The target is a 2OG-Fe(II) oxygenase from Asaia krungthepensis.

Target sequence: MGTYSYPDYNLLVSDDLLSESESETLFYSVANSEANFHPGQFTDGTEQFVDTAQQLSSVYRNAPIVSEILVPQIAKNTKAYFSGLKMEPEDFSKIWYEHKINSYGDKSFLKPHSDCSDHHMNARLISVVHLVGHRVRKFSGGDFIIYSPIAKKKISIPFESGITLIFPSKILHSVTEVNMKSQIFADRRISVTTWIRNDSYLVNPAM

Starting binder sequence: MDDDPELETFNSPVFKIAISIIKLIREAIKKGDKELAEKYFEELIEVTEDKIKQDKFFRLLLESTGVFDYKDGKIKKGF

In silico complex, binder last:
Amino acid sequence: MGTYSYPDYNLLVSDDLLSESESETLFYSVANSEANFHPGQFTDGTEQFVDTAQQLSSVYRNAPIVSEILVPQIAKNTKAYFSGLKMEPEDFSKIWYEHKINSYGDKSFLKPHSDCSDHHMNARLISVVHLVGHRVRKFSGGDFIIYSPIAKKKISIPFESGITLIFPSKILHSVTEVNMKSQIFADRRISVTTWIRNDSYLVNPAM
Amino acid sequence: MDDDPELETFNSPVFKIAISIIKLIREAIKKGDKELAEKYFEELIEVTEDKIKQDKFFRLLLESTGVFDYKDGKIKKGF
Repeated sequence: MGTYSYPDYNLLVSDDLLSESESETLFYSVANSEANFHPGQFTDGTEQFVDTAQQLSSVYRNAPIVSEILVPQIAKNTKAYFSGLKMEPEDFSKIWYEHKINSYGDKSFLKPHSDCSDHHMNARLISVVHLVGHRVRKFSGGDFIIYSPIAKKKISIPFESGITLIFPSKILHSVTEVNMKSQIFADRRISVTTWIRNDSYLVNPAM
Repeated sequence: MDDDPELETFNSPVFKIAISIIKLIREAIKKGDKELAEKYFEELIEVTEDKIKQDKFFRLLLESTGVFDYKDGKIKKGF
């Protein structure tokens, strides 16, 4: 048990971020939160839109259970994540945590994507993706793919409940198509993305 | 045999050249040689601009190295 480093991919993998009890509490709460999930949307500051060519999932933003259970554990590890990824922010007192829960049902996917691909999202420094679900998954596919342009390769990480993926938010990643026969929300591929942010990096456009 | 367009991108000559130039940019930045880094950045754009506009996966891969941002059809230096 512990944290594993994959330097070629700028990736840390943890299997012990939450205790078994914390994981069960988080999963139970998320499994009963279906009504809070909505189709994923994009915004450019002027309009919101759904881009099914890039992502087919539903989301629950700012869930209190994530702030109560998951964020405190991420916060305890934030400095270690920066060190392990060889990243050093200037002022840890300005770090804050943005999060959302993603739900991938049958035929859901995420095409290759970076969490900070536009200028205002430069404040997202580290992405922390925590996988939530049954001990034995009820779907196939849903692999997490991390791309390394420098190493000219990719790595596929199968879904496993309780695993946490930690990587710089600029890193390109995807989720392969989920296939499941169940119509039960709790049987979906569920993940919580928490972004470690420092908004002092945001640059307001000069007019 | 196995059709994986993502792996084909990694093996393409233009991608390999682009990554070589990106390594030179990173090395120049590490030395504090901003003028050299900008020269290499101009060479990167000259080699890759058409592919960046035509192939979204190629573009996203290069962008993820941090040397540029692409938005609204414009390439912006990332350093």

The structures and binding effects described here may be plausible, but all are computed and none is measured.

## Variant 1: position 19

Here, changing the binder's isoleucine 19 to leucine sharply lowers predicted binding. Ile19, on helix 2, rests against the target's Pro149, Ile150 and Lys152, whereas leucine only grazes them. The binder's Lys16 and Arg26 also lose their packing on that loop. The two side chains are the same size, so I infer that shape matters here.

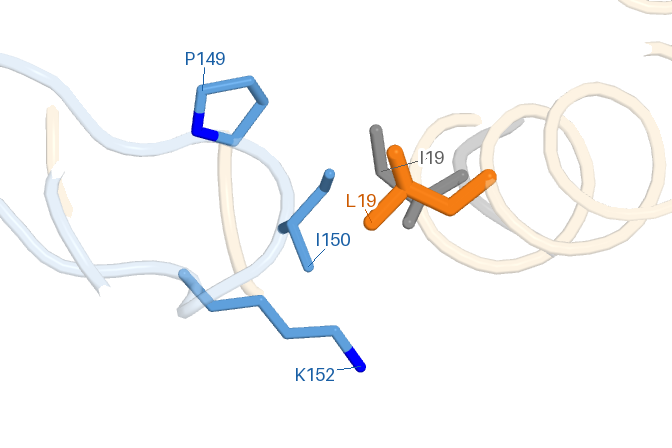
Isoleucine 19 to leucine, with the old side chain in gray, the new one in orange and the target's Pro149, Ile150 and Lys152 in blue. In every panel, a dashed line is a polar contact in that particular model; only those that persist from model to model count as bonds in the text.

## Variant 2: position 10

I'd call phenylalanine 10 to tryptophan a heavy loser for predicted binding. On helix 1, Phe10 lies against the target's Lys152 and Lys153, whose long carbon stems can cushion a ring. With tryptophan the binder finds no reliable placement, perhaps because the double ring is too bulky.

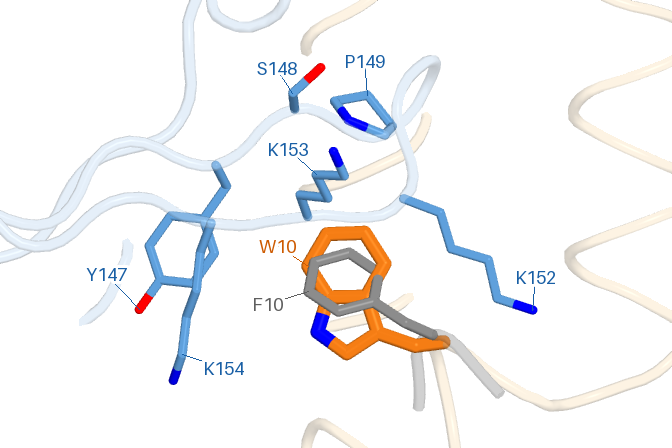
Phenylalanine 10 to tryptophan, beside the target's Tyr147, Lys152 and Lys153.

## Variant 3: position 10

The phenylalanine 10 to tyrosine variant is set against the running best, and its modelled binding is far inferior. Only a hydroxyl is added to the ring that packs on the target's lysines, yet the docking again becomes uncertain. Together with tryptophan, this suggests little room for extra size or polarity.

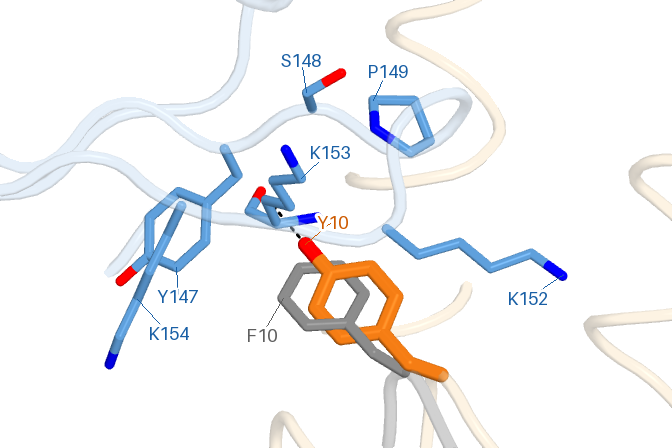
Phenylalanine 10 to tyrosine, beside the target's Tyr147, Lys152 and Lys153.

## Variant 4: positions 6 and 70

In silico, glutamate 6 to aspartate with tyrosine 70 to phenylalanine should greatly lower affinity. Glu6, on helix 1, hydrogen-bonds to the target's Tyr147 and forms a salt bridge with Lys154. The shorter aspartate keeps the bridge and some packing but loses the hydrogen bond, while the binder's Leu7 and Lys16 lose their packing. Position 70 makes no lasting target contact either way. I suspect the lost reach at 6, though the pairing prevents a firm assignment.

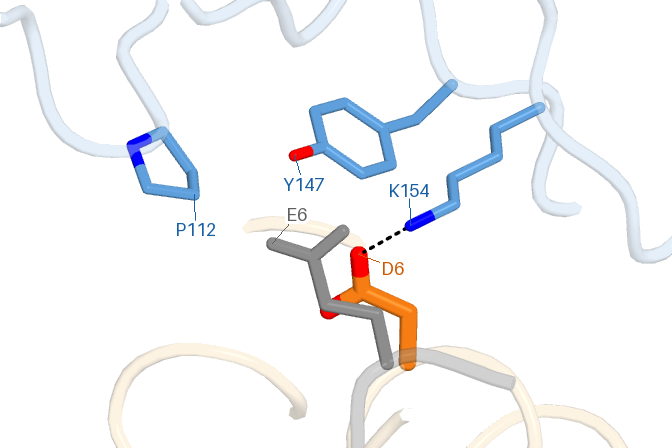
Glutamate 6 to aspartate, near the target's Pro112, Tyr147 and Lys154.

## Variant 5: positions 60 and 61

Relative to the running best, leucine 60 to phenylalanine with leucine 61 to glutamine gives a much poorer predicted binder. Both leucines sit on helix 4 and touch the target's Leu172, and Leu61 also covers Tyr147 and Pro149. The variant has no dependable binding arrangement. A polar amide probably suits this greasy patch badly, but the added bulk at 60 could also contribute.

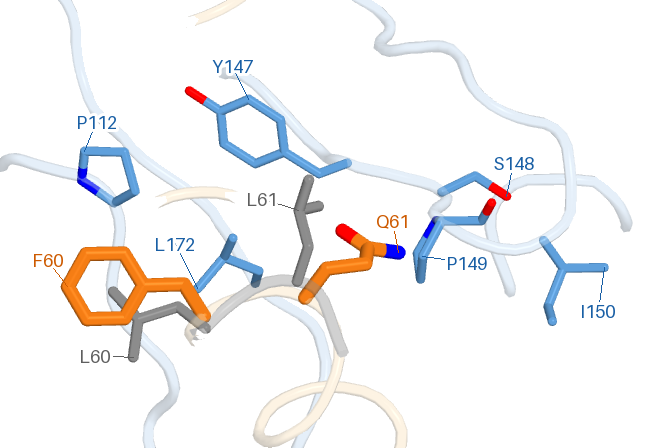
Leucine 60 to phenylalanine and leucine 61 to glutamine, laid onto the earlier design's pose near the target's Tyr147, Pro149 and Leu172.

## Variant 6: position 19

Here isoleucine 19 to phenylalanine lowers computed binding steeply. Where isoleucine fits against the target's Pro149, Ile150 and Lys152, the ring leaves the binder without a convincing position. As with leucine, being hydrophobic seems to be insufficient.

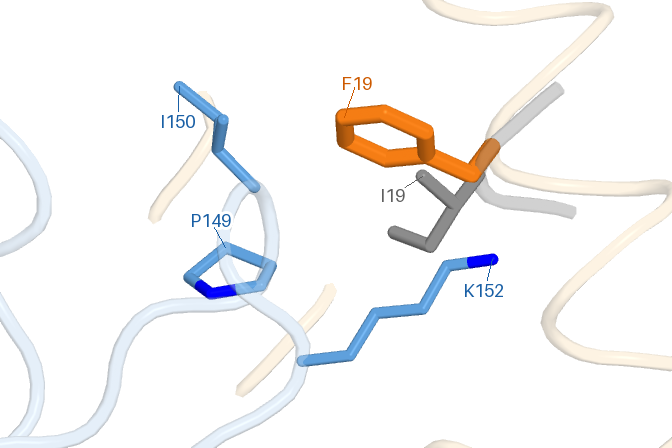
Isoleucine 19 to phenylalanine, by the target's Pro149, Ile150 and Lys152.

## Variant 7: position 63

I'd call glutamate 63 to asparagine a major loser for modelled binding. Glu63, on helix 4, only brushes the target's Ser117, and asparagine holds no contact. The binder shifts, however, and its Leu61 comes off the target's Tyr147. Losing so faint a contact hardly explains this; asparagine's poor fit in helices may play a part.

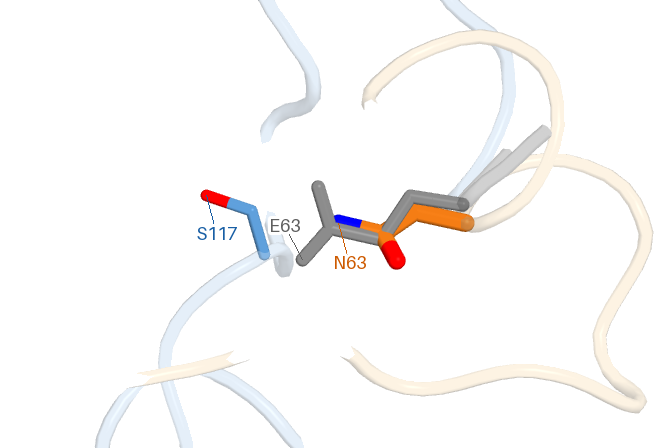
Glutamate 63 to asparagine, near the target's Ser117.

## Variant 8: position 61

The leucine 61 to valine variant, compared with the running best, proves far inferior in predicted binding. Valine still touches the target's Pro149 and Leu172 but no longer reaches Tyr147. The binder's Phe10 picks up packing on that tyrosine, apparently without making up the loss. Leucine's length seems useful for spanning the patch.

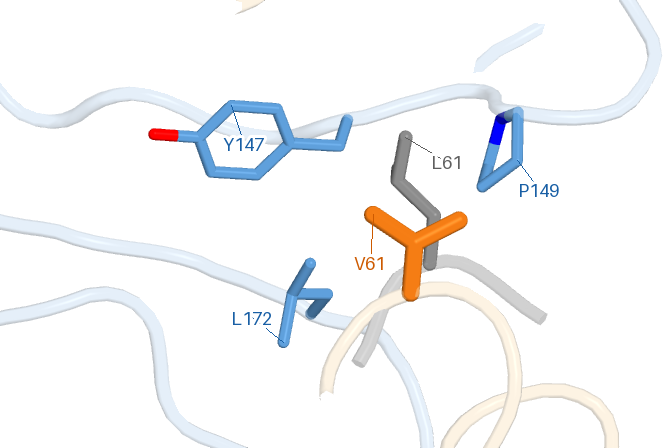
Leucine 61 to valine, against the target's Tyr147, Pro149 and Leu172.

## Variant 9: positions 15 and 57

In silico, phenylalanine 15 to methionine with phenylalanine 57 to tryptophan should cut affinity severely. Phe15, on helix 2, packs against the target's Pro149, and Phe57, on helix 4, against Pro112, Tyr147 and Leu172. With both replaced, no trustworthy complex emerges. Flat rings pack well on prolines, so losing one or enlarging the other could be responsible.

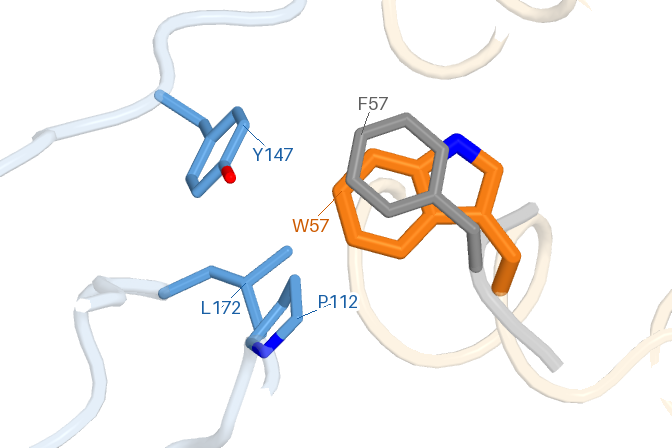
Phenylalanine 57 to tryptophan, among the target's Pro112, Tyr147 and Leu172.

## Variant 10: position 63

Relative to the running best, glutamate 63 to leucine makes a roughly equivalent binder by prediction, and it is not kept. The glancing contact with the target's Ser117 disappears, so neither that contact nor the charge seems necessary. Leucine, like glutamate, is comfortable in a helix, which may be what separates it from asparagine.

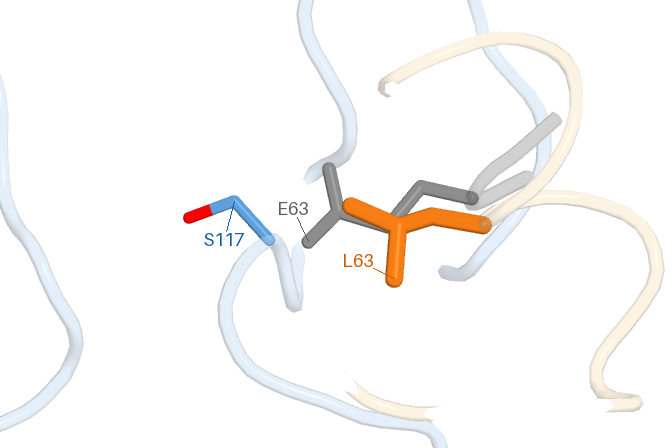
Glutamate 63 to leucine, near the target's Ser117.

## Variant 11: positions 56 and 63

Here lysine 56 to methionine with glutamate 63 to serine lowers expected binding. Lys56, on helix 4, donates a hydrogen bond to the target's Gln54, which methionine cannot do. Ser63 skims the target's His119 in place of Ser117. The cost could come from the missing bond, from serine's weaker preference for helices, or from both.

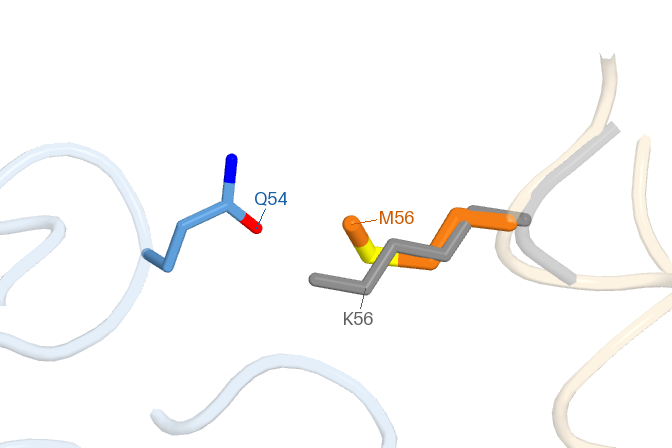
Lysine 56 to methionine, near the target's Gln54.

## Variant 12: position 15

I'd call phenylalanine 15 to alanine a big loser for predicted binding. A methyl group replaces the ring that lies on the target's Pro149, and the binder no longer settles into a credible position. This change stands alone, so it is better evidence than the paired methionine variant that the ring matters.

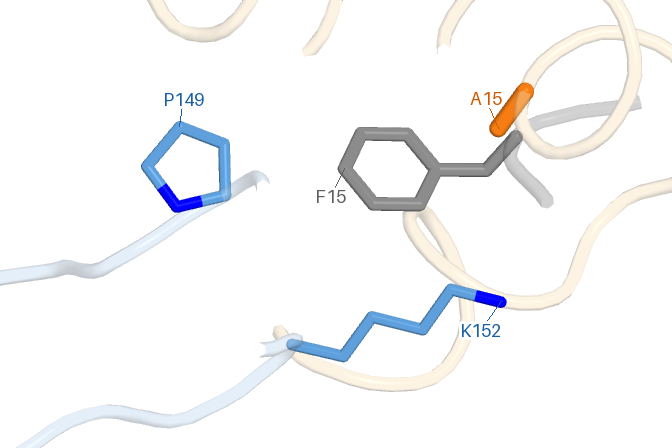
Phenylalanine 15 to alanine, by the target's Pro149 and Lys152.

## Variant 13: position 17

The isoleucine 17 to lysine variant is set against the running best, and its computed binding is superior. Neither side chain keeps a contact with the target, so the interface offers no direct explanation. Lysine may suit this part of helix 2 better, since it favors helices and tolerates water. The variant becomes the running best, and Lys17 is carried forward.

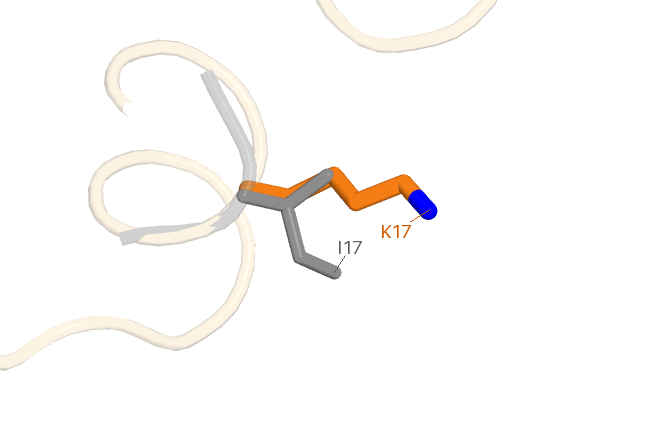
Isoleucine 17 to lysine, with no target residue close enough to be drawn.

## Variant 14: position 6

In silico, glutamate 6 to lysine should lower affinity drastically. The hydrogen bond and packing with the target's Tyr147 vanish, as does the salt bridge to Lys154, and the binder's Leu61 also leaves Tyr147. A positive charge is probably unwelcome beside Lys154. Read with the aspartate variant, this suggests that the position needs both negative charge and reach.

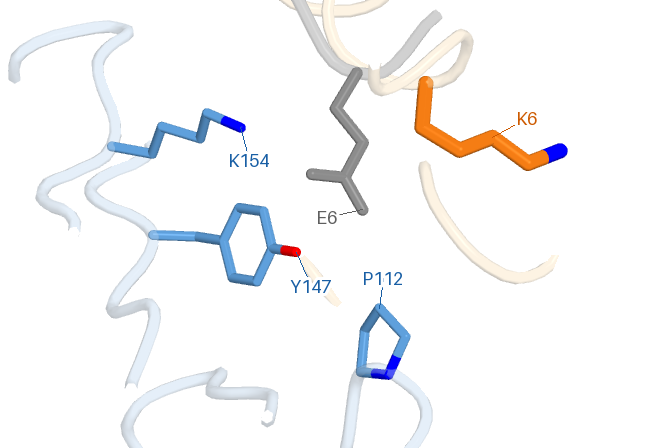
Glutamate 6 to lysine, near the target's Pro112, Tyr147 and Lys154.

## Variant 15: positions 19 and 56

Relative to the running best, isoleucine 19 to tyrosine with lysine 56 to histidine yields a far poorer modelled binder. Before the change, Ile19 packs on the target's Pro149, Ile150 and Lys152, while Lys56 now merely grazes Asp44. Afterwards the binder cannot be placed with any assurance. The result with phenylalanine makes me suspect the ring at 19, although histidine is not tested alone.

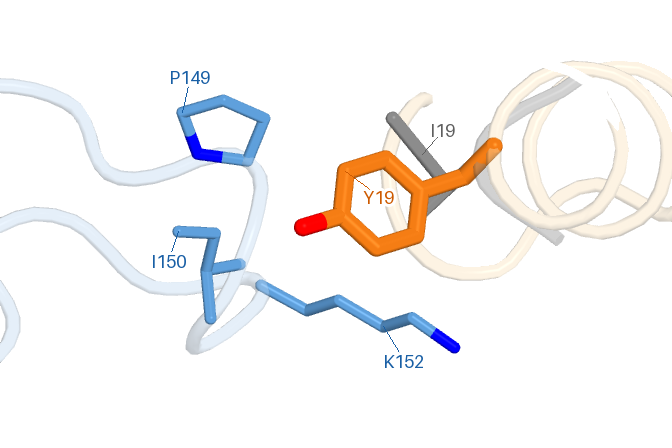
Isoleucine 19 to tyrosine, by the target's Pro149, Ile150 and Lys152.

## Variant 16: position 60

Here leucine 60 to glycine keeps predicted binding about steady, and the running best stands. Packing on the target's Leu172 dwindles to a light touch, so this contact appears dispensable. Glycine also tends to loosen helices, and its tolerance here cautions against leaning too hard on helix preference at position 63.

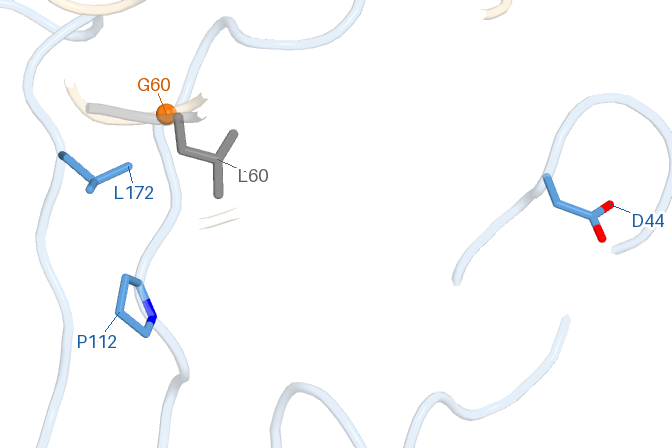
Leucine 60 to glycine, near the target's Asp44, Pro112 and Leu172.

## Variant 17: positions 9 and 71

I'd call threonine 9 to valine with lysine 71 to tyrosine a winner for predicted binding. Position 9, on helix 1, has no persistent target contact before or after. On helix 5, Lys71 packs against the target's His119 in the running best, and tyrosine gives that up. The binder's Arg26 is also no longer close to the target's Lys170, which may ease repulsion between positive charges. Neither change can be credited alone, and both are carried forward in the new running best.

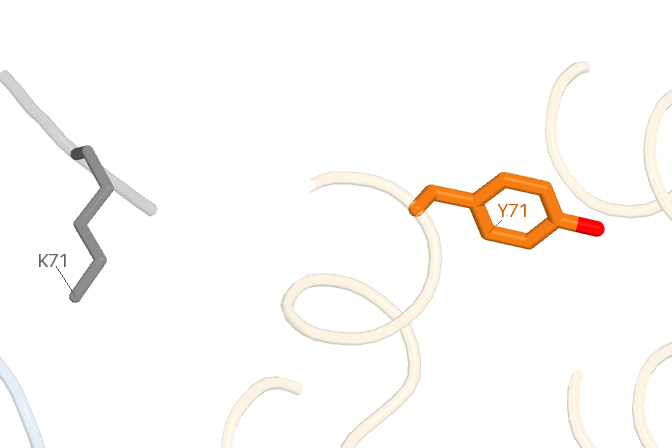
Lysine 71 to tyrosine, with the old binder laid onto the new pose and no target residue close enough to be drawn.

## Variant 18: position 61

The leucine 61 to alanine variant, set against the running best, shows inferior modelled binding. Alanine keeps the target's Pro149 but loses Tyr147 and Leu172. Other binder residues adjust: Leu7 gains Lys153, Phe10 gains Pro149, Thr65 moves from Pro149 to Ile150, and Ile19 loses Lys152. Again leucine's reach appears to matter. The contacts do not settle why the penalty is milder than with valine, which is tested in an earlier design.

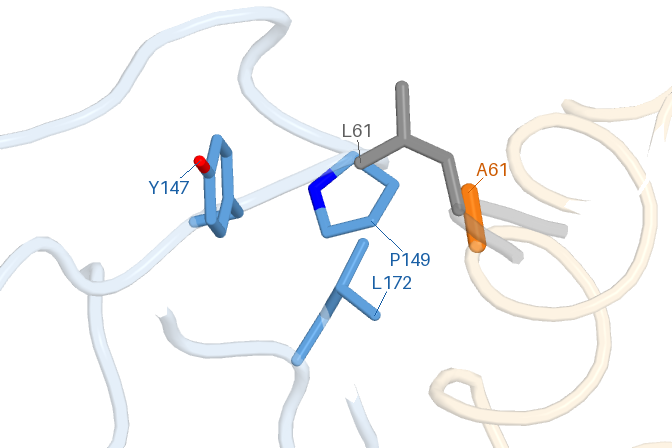
Leucine 61 to alanine, against the target's Tyr147, Pro149 and Leu172.

## The best design

The best design overall is variant 17, which carries threonine 9 to valine, isoleucine 17 to lysine and lysine 71 to tyrosine. It is predicted to bind far better than the start, with a confidently modelled interface, although none of the new side chains holds a steady contact with the target.

Final binder sequence: MDDDPELEVFNSPVFKKAISIIKLIREAIKKGDKELAEKYFEELIEVTEDKIKQDKFFRLLLESTGVFDYYDGKIKKGF

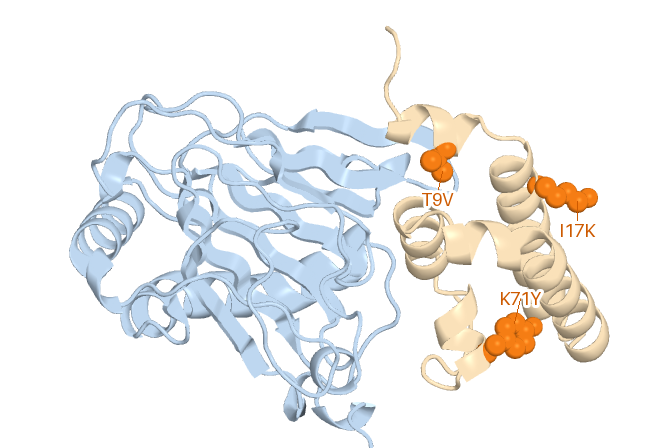
The whole final complex, with the target in pale blue, the binder in pale orange and the side chains that differ from the start as orange spheres.

## What this target wants

The predictions favor a closely fitted hydrophobic surface over the target's stretch from Tyr147 to Lys154 and the nearby Leu172. On the binder, that means phenylalanine at 10 against Tyr147, Lys152 and Lys153, phenylalanine at 15 on Pro149 and Lys152, and isoleucine at 19 against Pro149, Ile150 and Lys152. Leucine at 61 spans Tyr147, Pro149 and Leu172. Phe57 covers Pro112, Tyr147 and Leu172, though it is never changed alone.

Beside this patch, they favor glutamate at binder position 6, long enough to hydrogen-bond to the target's Tyr147 while pairing with Lys154. The binder's Asp4 also pairs with that lysine but is untested.

The changes to avoid, by these predictions, are larger rings at 10, leucine or aromatics at 19, smaller side chains at 15 or 61, a positive charge at 6 and asparagine at 63. There is some freedom at the margins, where glycine at 60 and leucine at 63 are each tolerated. Overall, the predictions favor keeping the central contacts intact and seeking gains at positions outside them.